# Reading a minibinder's interface with aspartate ammonia-lyase

The binder covered a patch of strands on the target, a Pseudomonadota protein listed as aspartate ammonia-lyase, along with neighbouring loops and helical side chains. This surface mixed hydrophobic groups with polar side chains and exposed backbone. The binder was a 68-residue miniprotein with two helices.

Target sequence: MASQKEKYHKGMSGEYAVASELHRRLISASVTYGNYKSADVIAFSDKSEKSVIIEVKTTSKNKWVVGSSKLPPPSQKPWVFVHMPEDLNACPRFFVFTQSELHDLLEPIENEYYRKFKEKHGEDYGSRAGVVNLNLKQALPFENKWKTLLSQLAG

Starting binder: MRNSRAELREHIRMLQRRIRSGPAQLREALEAARGNPARRRYIRRMFRANLRNARHILRALQRTLRRQ

The two are predicted to dock like this:
């Protein structure tokens, strides 16, 4: 199990990696919460004067935790999932979604799971605790789709 | 679509919280890097840059809110 120091550094590296990519694209960015477990980045375009809060999730493994027991509902909120390789010489990878895109991708998978549960057990899954994950393979079509995020900041 | 007044207020509050909590969070980050002078210098530089960016954005959003 990763130490607290390792978790701290991984979280910070992901948040700042996203901010760096935004700055490269002439978007001002800042990490809005100072603790290393809650990773929101605010982005601001000086040109359009628009701002948006971005959800950032970072992993070195092959999946990210998206939510506890429920899919996030449809919305325009942008998410960036960061894969931070354990090889320090490898570059991070970025997967960009709106919350609606994330919801639409995962909803059929969650619905199929619940349908099979009902068939097997004769009852609905209900409000049982569970973790909603996004797998790296599922995220691949969204790699480097920065236009999704940048379009929200355009004038 | 430009930000609504409610969105602007939410973003402003988050930035104000970030600026207010910065010193404590810097101290925590530096403690985690105790014994590593190069990393501590990097951490200080990154926190200062992030704080500068937060202040820039905050002032811009406050101006936008006043104009609405």
């Amino acid at each position: 199990m990763a130490s607290q120091k390792e978790k701290y550094h991984k979280g910070m590296s992901g948040e700042y990696a996203v901010a760096s990519e935004l700055h490269r694209r002439l978007i001002s960015a800042s990490v809005t919460y100072g603790n290393y477990k809650s990773a929101d980045v605010i982005a601001f375009s000086d040109k359009s004067e628009k701002s948006v809060i971005i959800e950032v999730k970072t992993t070195s493994k092959n999946k990210w935790v998206v939510g506890s027991s429920k899919l996030p509902p449809p919305s325009q909120k942008p998410w960036v999932f960061v894969h931070m390789p354990e090889d320090l010489n490898a570059c991070p990878r970025f997967f960009v979604f709106t919350q609606s895109e994330l919801h639409d991708l995962l909803e059929p998978i969650e619905n199929e799971y619940y349908r099979k549960f009902k068939e097997k057990h004769g009852e609905d899954y209900g409000s049982r605790a569970g973790v909603v994950n996004l797998n790296l393979k599922q995220a691949l079509p969204f790699e480097n789709k920065w236009k999704t995020l940048l379009s929200q900041l355009a004038g | 679509m430009r930000n609504s007044r409610a969105e602007l207020r939410e973003h402003i509050r988050m930035l104000q919280r970030r600026i207010r909590s910065g010193p404590a969070q810097l101290r925590e980050a530096l403690e985690a890097a105790r014994g590593n002078p190069a990393r501590r210098r990097y951490i200080r530089r990154m926190f200062r840059a992030n704080l500068r960016n937060a202040r820039h954005i905050l002032r811009a959003l406050q101006r936008t809110l006043r104009r609405q």

All structures and binding outcomes here were computed, not measured. Each mutant was made from the best design so far, called the template, and compared with it. Swapped residues always belong to the binder.

## 1. Q25→R/A60→L

Q25 lay against target G34 and hydrogen-bonded to its backbone, while A60 rested on target F44. With both swaps, the modelled complex seemed far more loosely bound. No reliable binding pose emerged, so neither enlarged side chain could be singled out.

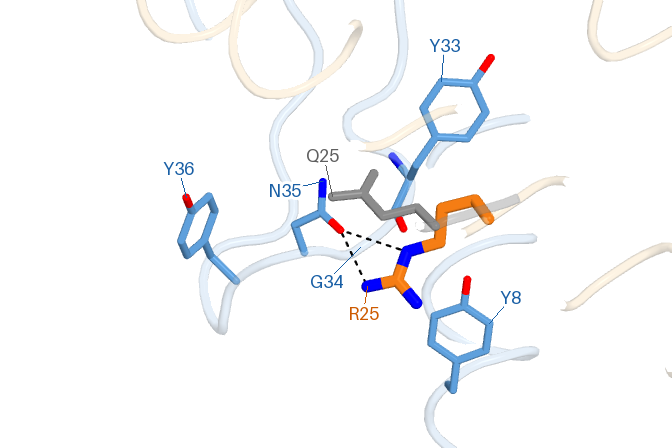
Q25→R near target Y8, Y33 and G34, with the old side chain gray, the new one orange and target residues blue. Dashes in these pictures mark polar contacts in a single prediction; the discussion ignores those that don't recur across predictions.

## 2. R2→E

R2, in the binder's opening loop, only grazed target K50. With R2→E, the predicted hold on the target was essentially unchanged, and the template stayed. Glutamate also just brushed the lysine, probably too distantly for the charge reversal to matter.

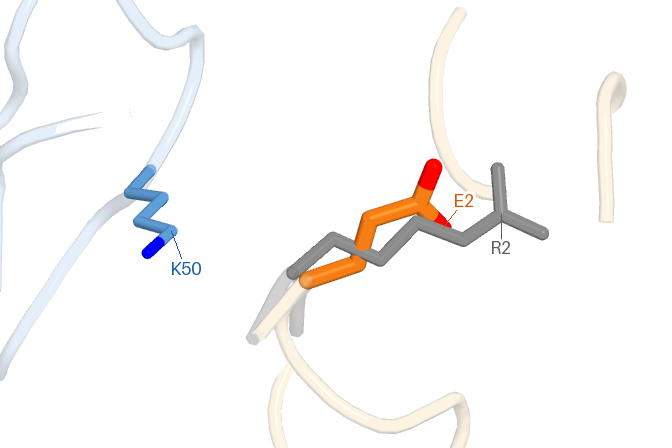
R2→E beside target K50.

## 3. R39→M/A60→P

In helix 2, R39 skimmed target H9 and A60 sat on target F44. The takeaway for this pair was that predicted binding deteriorated. M39 found no lasting partner, although P60 still met F44. Proline lacks the backbone NH that a helix needs and may have distorted it, but its effect was not isolated.

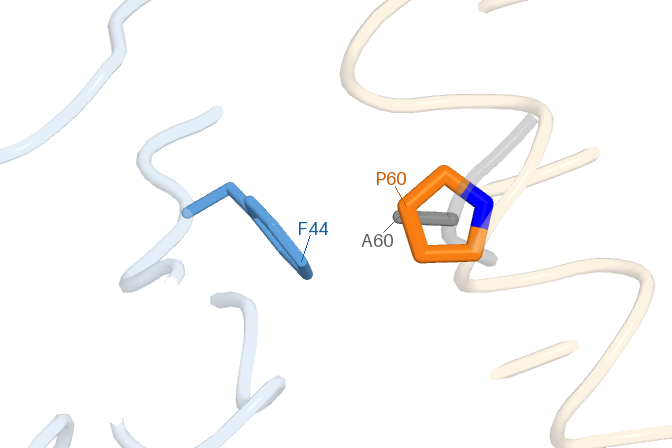
A60→P beside target F44.

## 4. R2→L/L61→E

R2 had slight contact with target K50, and L61 nestled against target F44 and S51. Under these swaps, the modelled interface became weaker. L2 reached target E49, while E61 hydrogen-bonded to S51 but left F44. Since position 2 had tolerated another change, trading hydrophobic contact for a charge at 61 was the likelier cost.

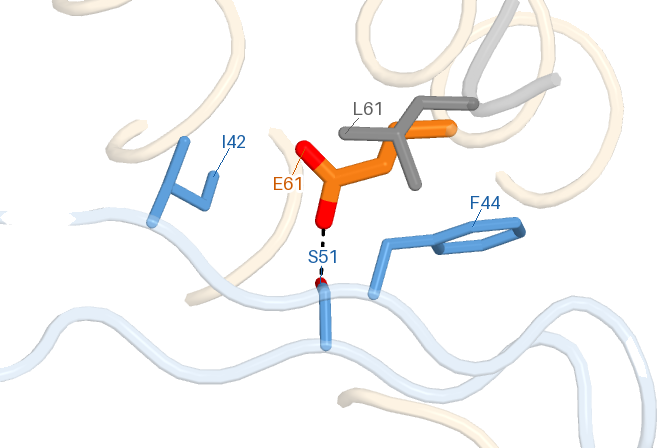
L61→E among target I42, F44 and S51.

## 5. N3→A/F47→Y

N3 hydrogen-bonded to the backbone of target S51, and F47 lightly touched target Y16. The doubly swapped binder was predicted to bind far less avidly, and could not be placed with confidence. Alanine cannot make asparagine's side-chain bond, and tyrosine adds a hydroxyl that needs room and a partner. Either could have mattered.

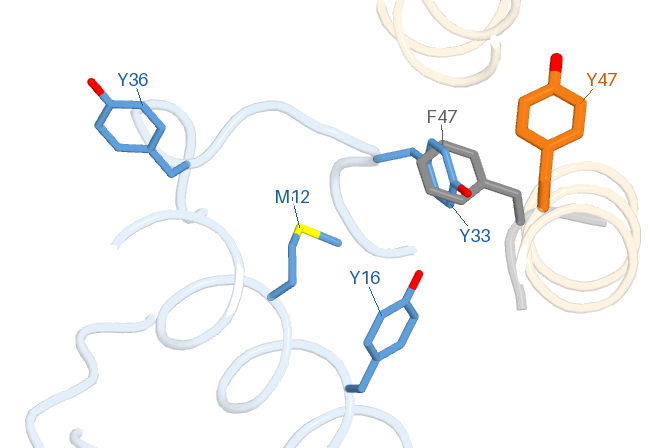
F47→Y near target M12, Y16, Y33 and Y36.

## 6. N50→L/I57→Q

N50 met target S30 and hydrogen-bonded to the backbone of target V31, while I57 covered target S28, A29 and F44. With these swaps, the computed complex seemed much looser, with no dependable pose. Plausibly the polarity was mismatched at both sites: leucine faced backbone that needed a hydrogen bond, and glutamine faced an aromatic ring.

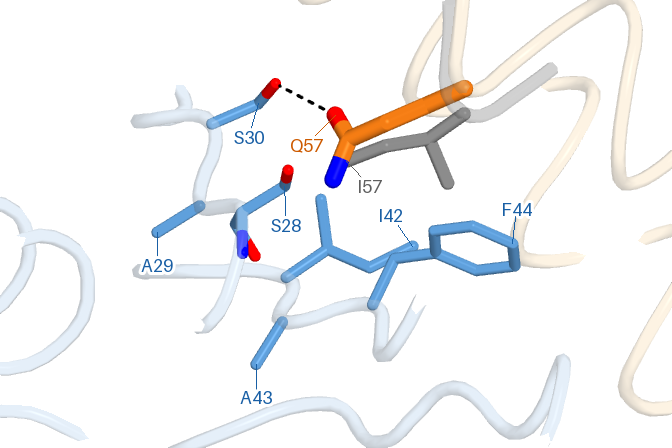
I57→Q near target S28, A29, S30 and F44.

## 7. I57→L

Here I57, lying across target S28, A29 and F44, was swapped alone. The predicted hold loosened. Leucine touched target A29 and S30 but abandoned S28 and F44, and binder H56 lost its hydrogen bond to target D46. The two isomers are similarly hydrophobic, so isoleucine's branching close to the backbone apparently fitted this site better.

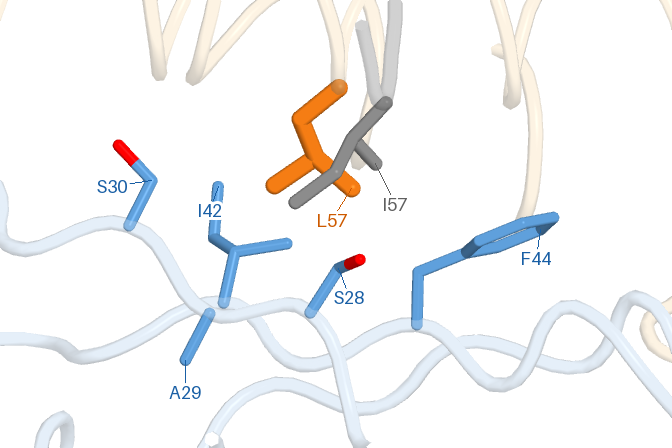
I57→L among target S28, A29, S30 and F44.

## 8. R18→Q

R18, in helix 1, leaned on target T32. The takeaway for R18→Q was that predicted binding improved, and this mutant became the template. Glutamine kept T32, added contact with target Y33 and hydrogen-bonded to that residue's backbone, although binder Q25 slipped off target G34. A shorter, neutral amide that both donates and accepts hydrogen bonds seemed to suit this loop.

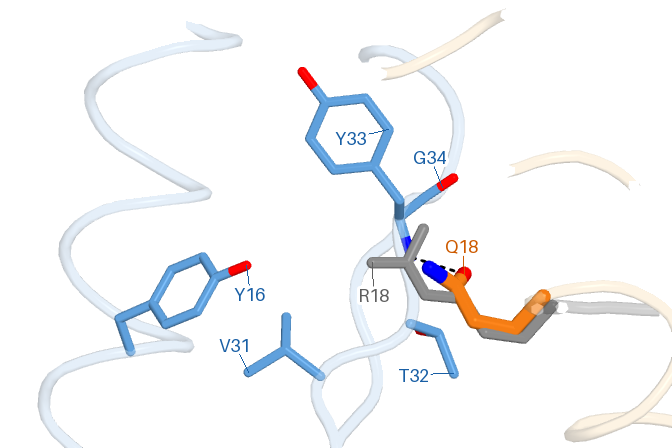
R18→Q beside target V31, T32, Y33 and G34.

## 9. M46→L/T64→I

M46 rested on target Y16, and T64 hardly reached target E49. Under this pair, the modelled interface became stronger, and both swaps joined Q18 in the template. L46 retained Y16, while I64 settled against target F44 and E49. Extra hydrophobic cover for F44 was an appealing explanation, but leucine might also have contributed, as neither swap was tested alone.

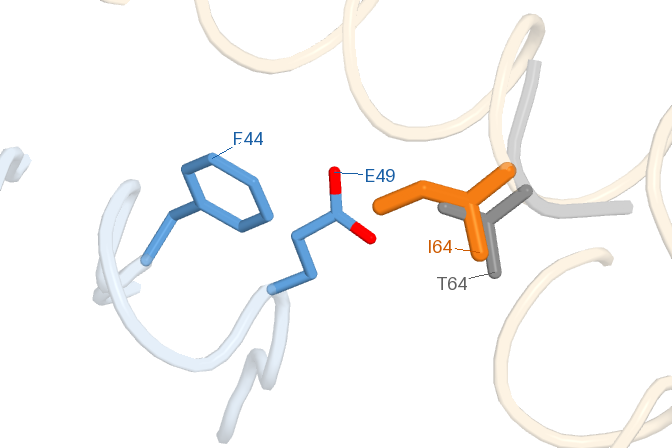
T64→I beside target F44 and E49.

## 10. H56→Y

H56 hydrogen-bonded to target D46. With H56→Y, the binder was expected to bind much as before, so the template was kept. Tyrosine preserved that bond and also lay against D46 and target F44. Either polar ring apparently served, and the added contact brought no clear gain.

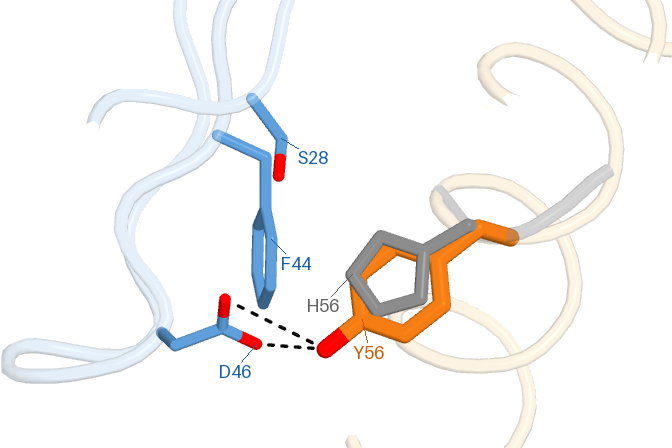
H56→Y near target S28, F44 and D46.

## 11. Q25→Y

In this template, Q25 touched target Y33 and hydrogen-bonded to its backbone. With Q25→Y, the modelled complex seemed about as tightly bound, and the swap was not kept. Tyrosine gave up the bond but contacted both Y33 and target Y8, so aromatic packing may have offset the loss.

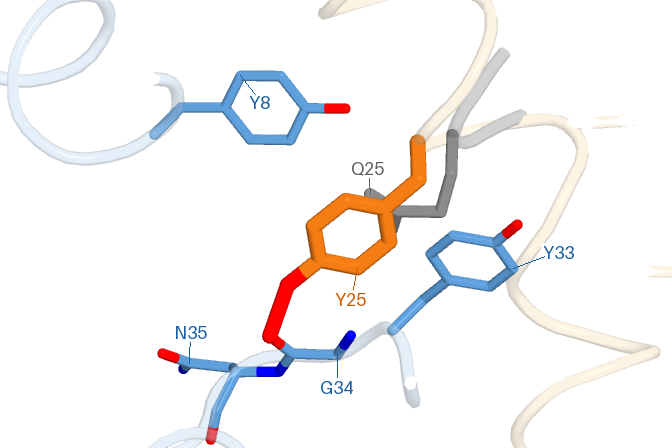
Q25→Y near target Y8, Y33 and G34.

## 12. E31→D

E31, in helix 1, had no persistent partner on the target. With E31→D, the predicted hold was effectively unchanged, as was the template. Aspartate found no partner either, as might be expected when an unengaged side chain shortens and keeps its charge.

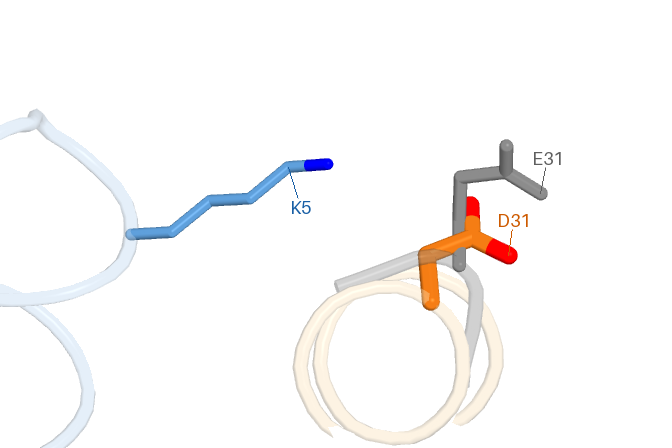
E31→D with target K5.

## 13. A32→M/H56→Y

A32 only brushed target K5 and H9, while H56 bonded to target D46. The takeaway was that predicted binding held steady, and neither swap was retained. M32 lay against target K5 and Y8, with a backbone hydrogen bond to K5, and Y56 again engaged F44 and D46. Since H56→Y alone had been neutral, methionine seemed to add little.

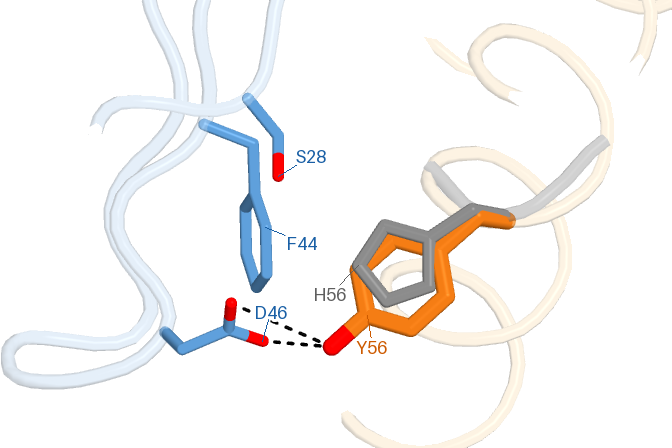
H56→Y, from the double mutant, near target S28, F44 and D46.

## 14. R17→D/A32→M

R17 made no sustained target contact, and A32 skimmed target K5 and H9. Under these swaps, the modelled interface became neither clearly stronger nor weaker, leaving the template in place. D17 stayed unengaged, while M32 spread across target K5, Y8 and H9. Binder M1 and Q18 lost hydrogen bonds to target K50 and V31, respectively, perhaps cancelling any gain.

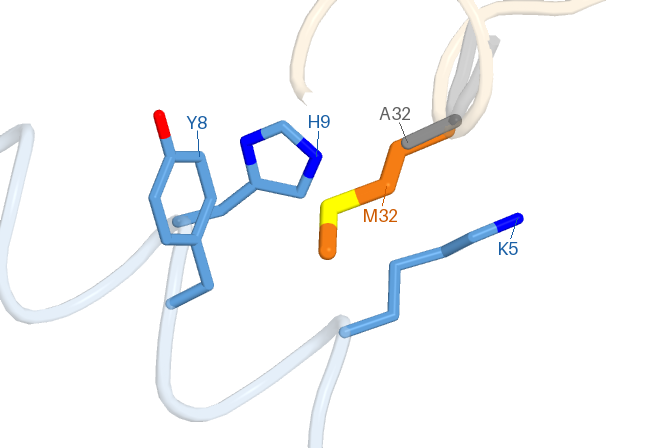
A32→M beside target K5, Y8 and H9.

## 15. M14→F/A54→L

M14 contacted target D40 and I53, and A54 just reached target S30. With both swaps, the binder was predicted to bind far less avidly. F14 added contacts with target T32 and I42, and L54 pressed on S30. However, binder H11 left I42, Q18 lost its bond to the target V31 backbone, and N50 left target Y16. One or both bulkier side chains may have pushed their neighbours out of place.

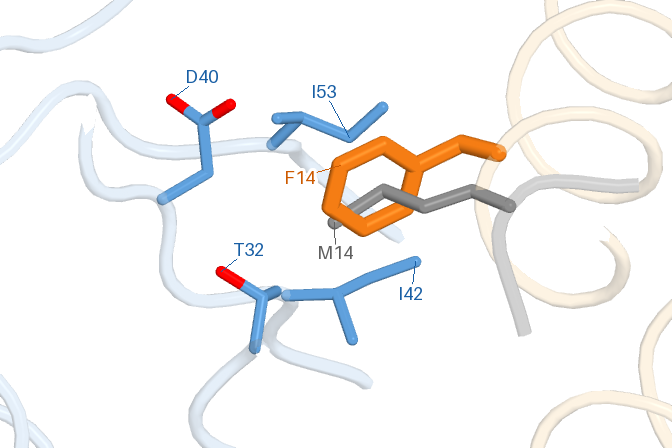
M14→F among target T32, D40, I42 and I53.

## 16. S21→E/R39→L

S21 grazed target Y33, and R39 grazed target H9. With this pair, the computed complex seemed more loosely bound. Neither new side chain held a target contact, but such small losses hardly explained the result. Both mutants lacking R39 fared worse, though each carried another swap.

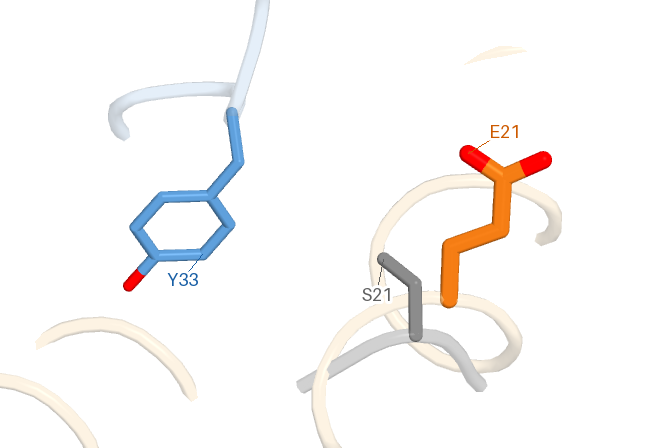
S21→E near target Y33.

## The resulting design and the target's preferences

The best design carried R18→Q/M46→L/T64→I. It was predicted to bind far better than the starting binder, with a confidently modelled interface.

Final binder: MRNSRAELREHIRMLQRQIRSGPAQLREALEAARGNPARRRYIRRLFRANLRNARHILRALQRILRRQ

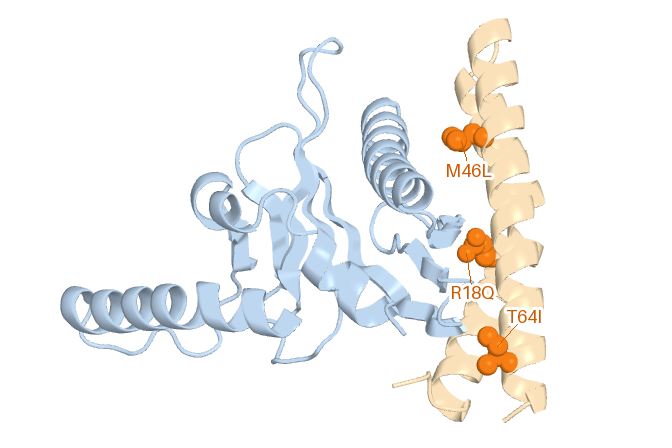
The whole final complex, with the target pale blue, the binder pale orange and side chains that differ from the start as orange spheres.

The predictions favored hydrophobic cover for target F44, supplied by binder I57, A60, L61 and I64, with isoleucine preferred over leucine at 57. Binder H11, M14 and L15 covered the adjoining surface around target I42 and I53, and L46 rested on target Y16.

Along target A29 to Y33, the models favored neutral amides. Binder Q18 and N50 each hydrogen-bonded to target S30 and the V31 backbone, while binder N53 bonded to target H23 and the A29 backbone. Farther along the interface, binder N3 bonded to the target S51 backbone, and R67 formed a salt bridge with target E49. Binder position 56 accepted histidine or tyrosine opposite target D46, and the changes at 2, 17, 31 and 32 appeared to be tolerated.

The predictions argued against proline within helix 2, polar or charged replacements at 57 and 61, leucine at 50, and added bulk at 14 and 54, although each warning came from paired swaps. Overall, they favored amides against the target's exposed backbone and well-fitted hydrophobic side chains around its F44.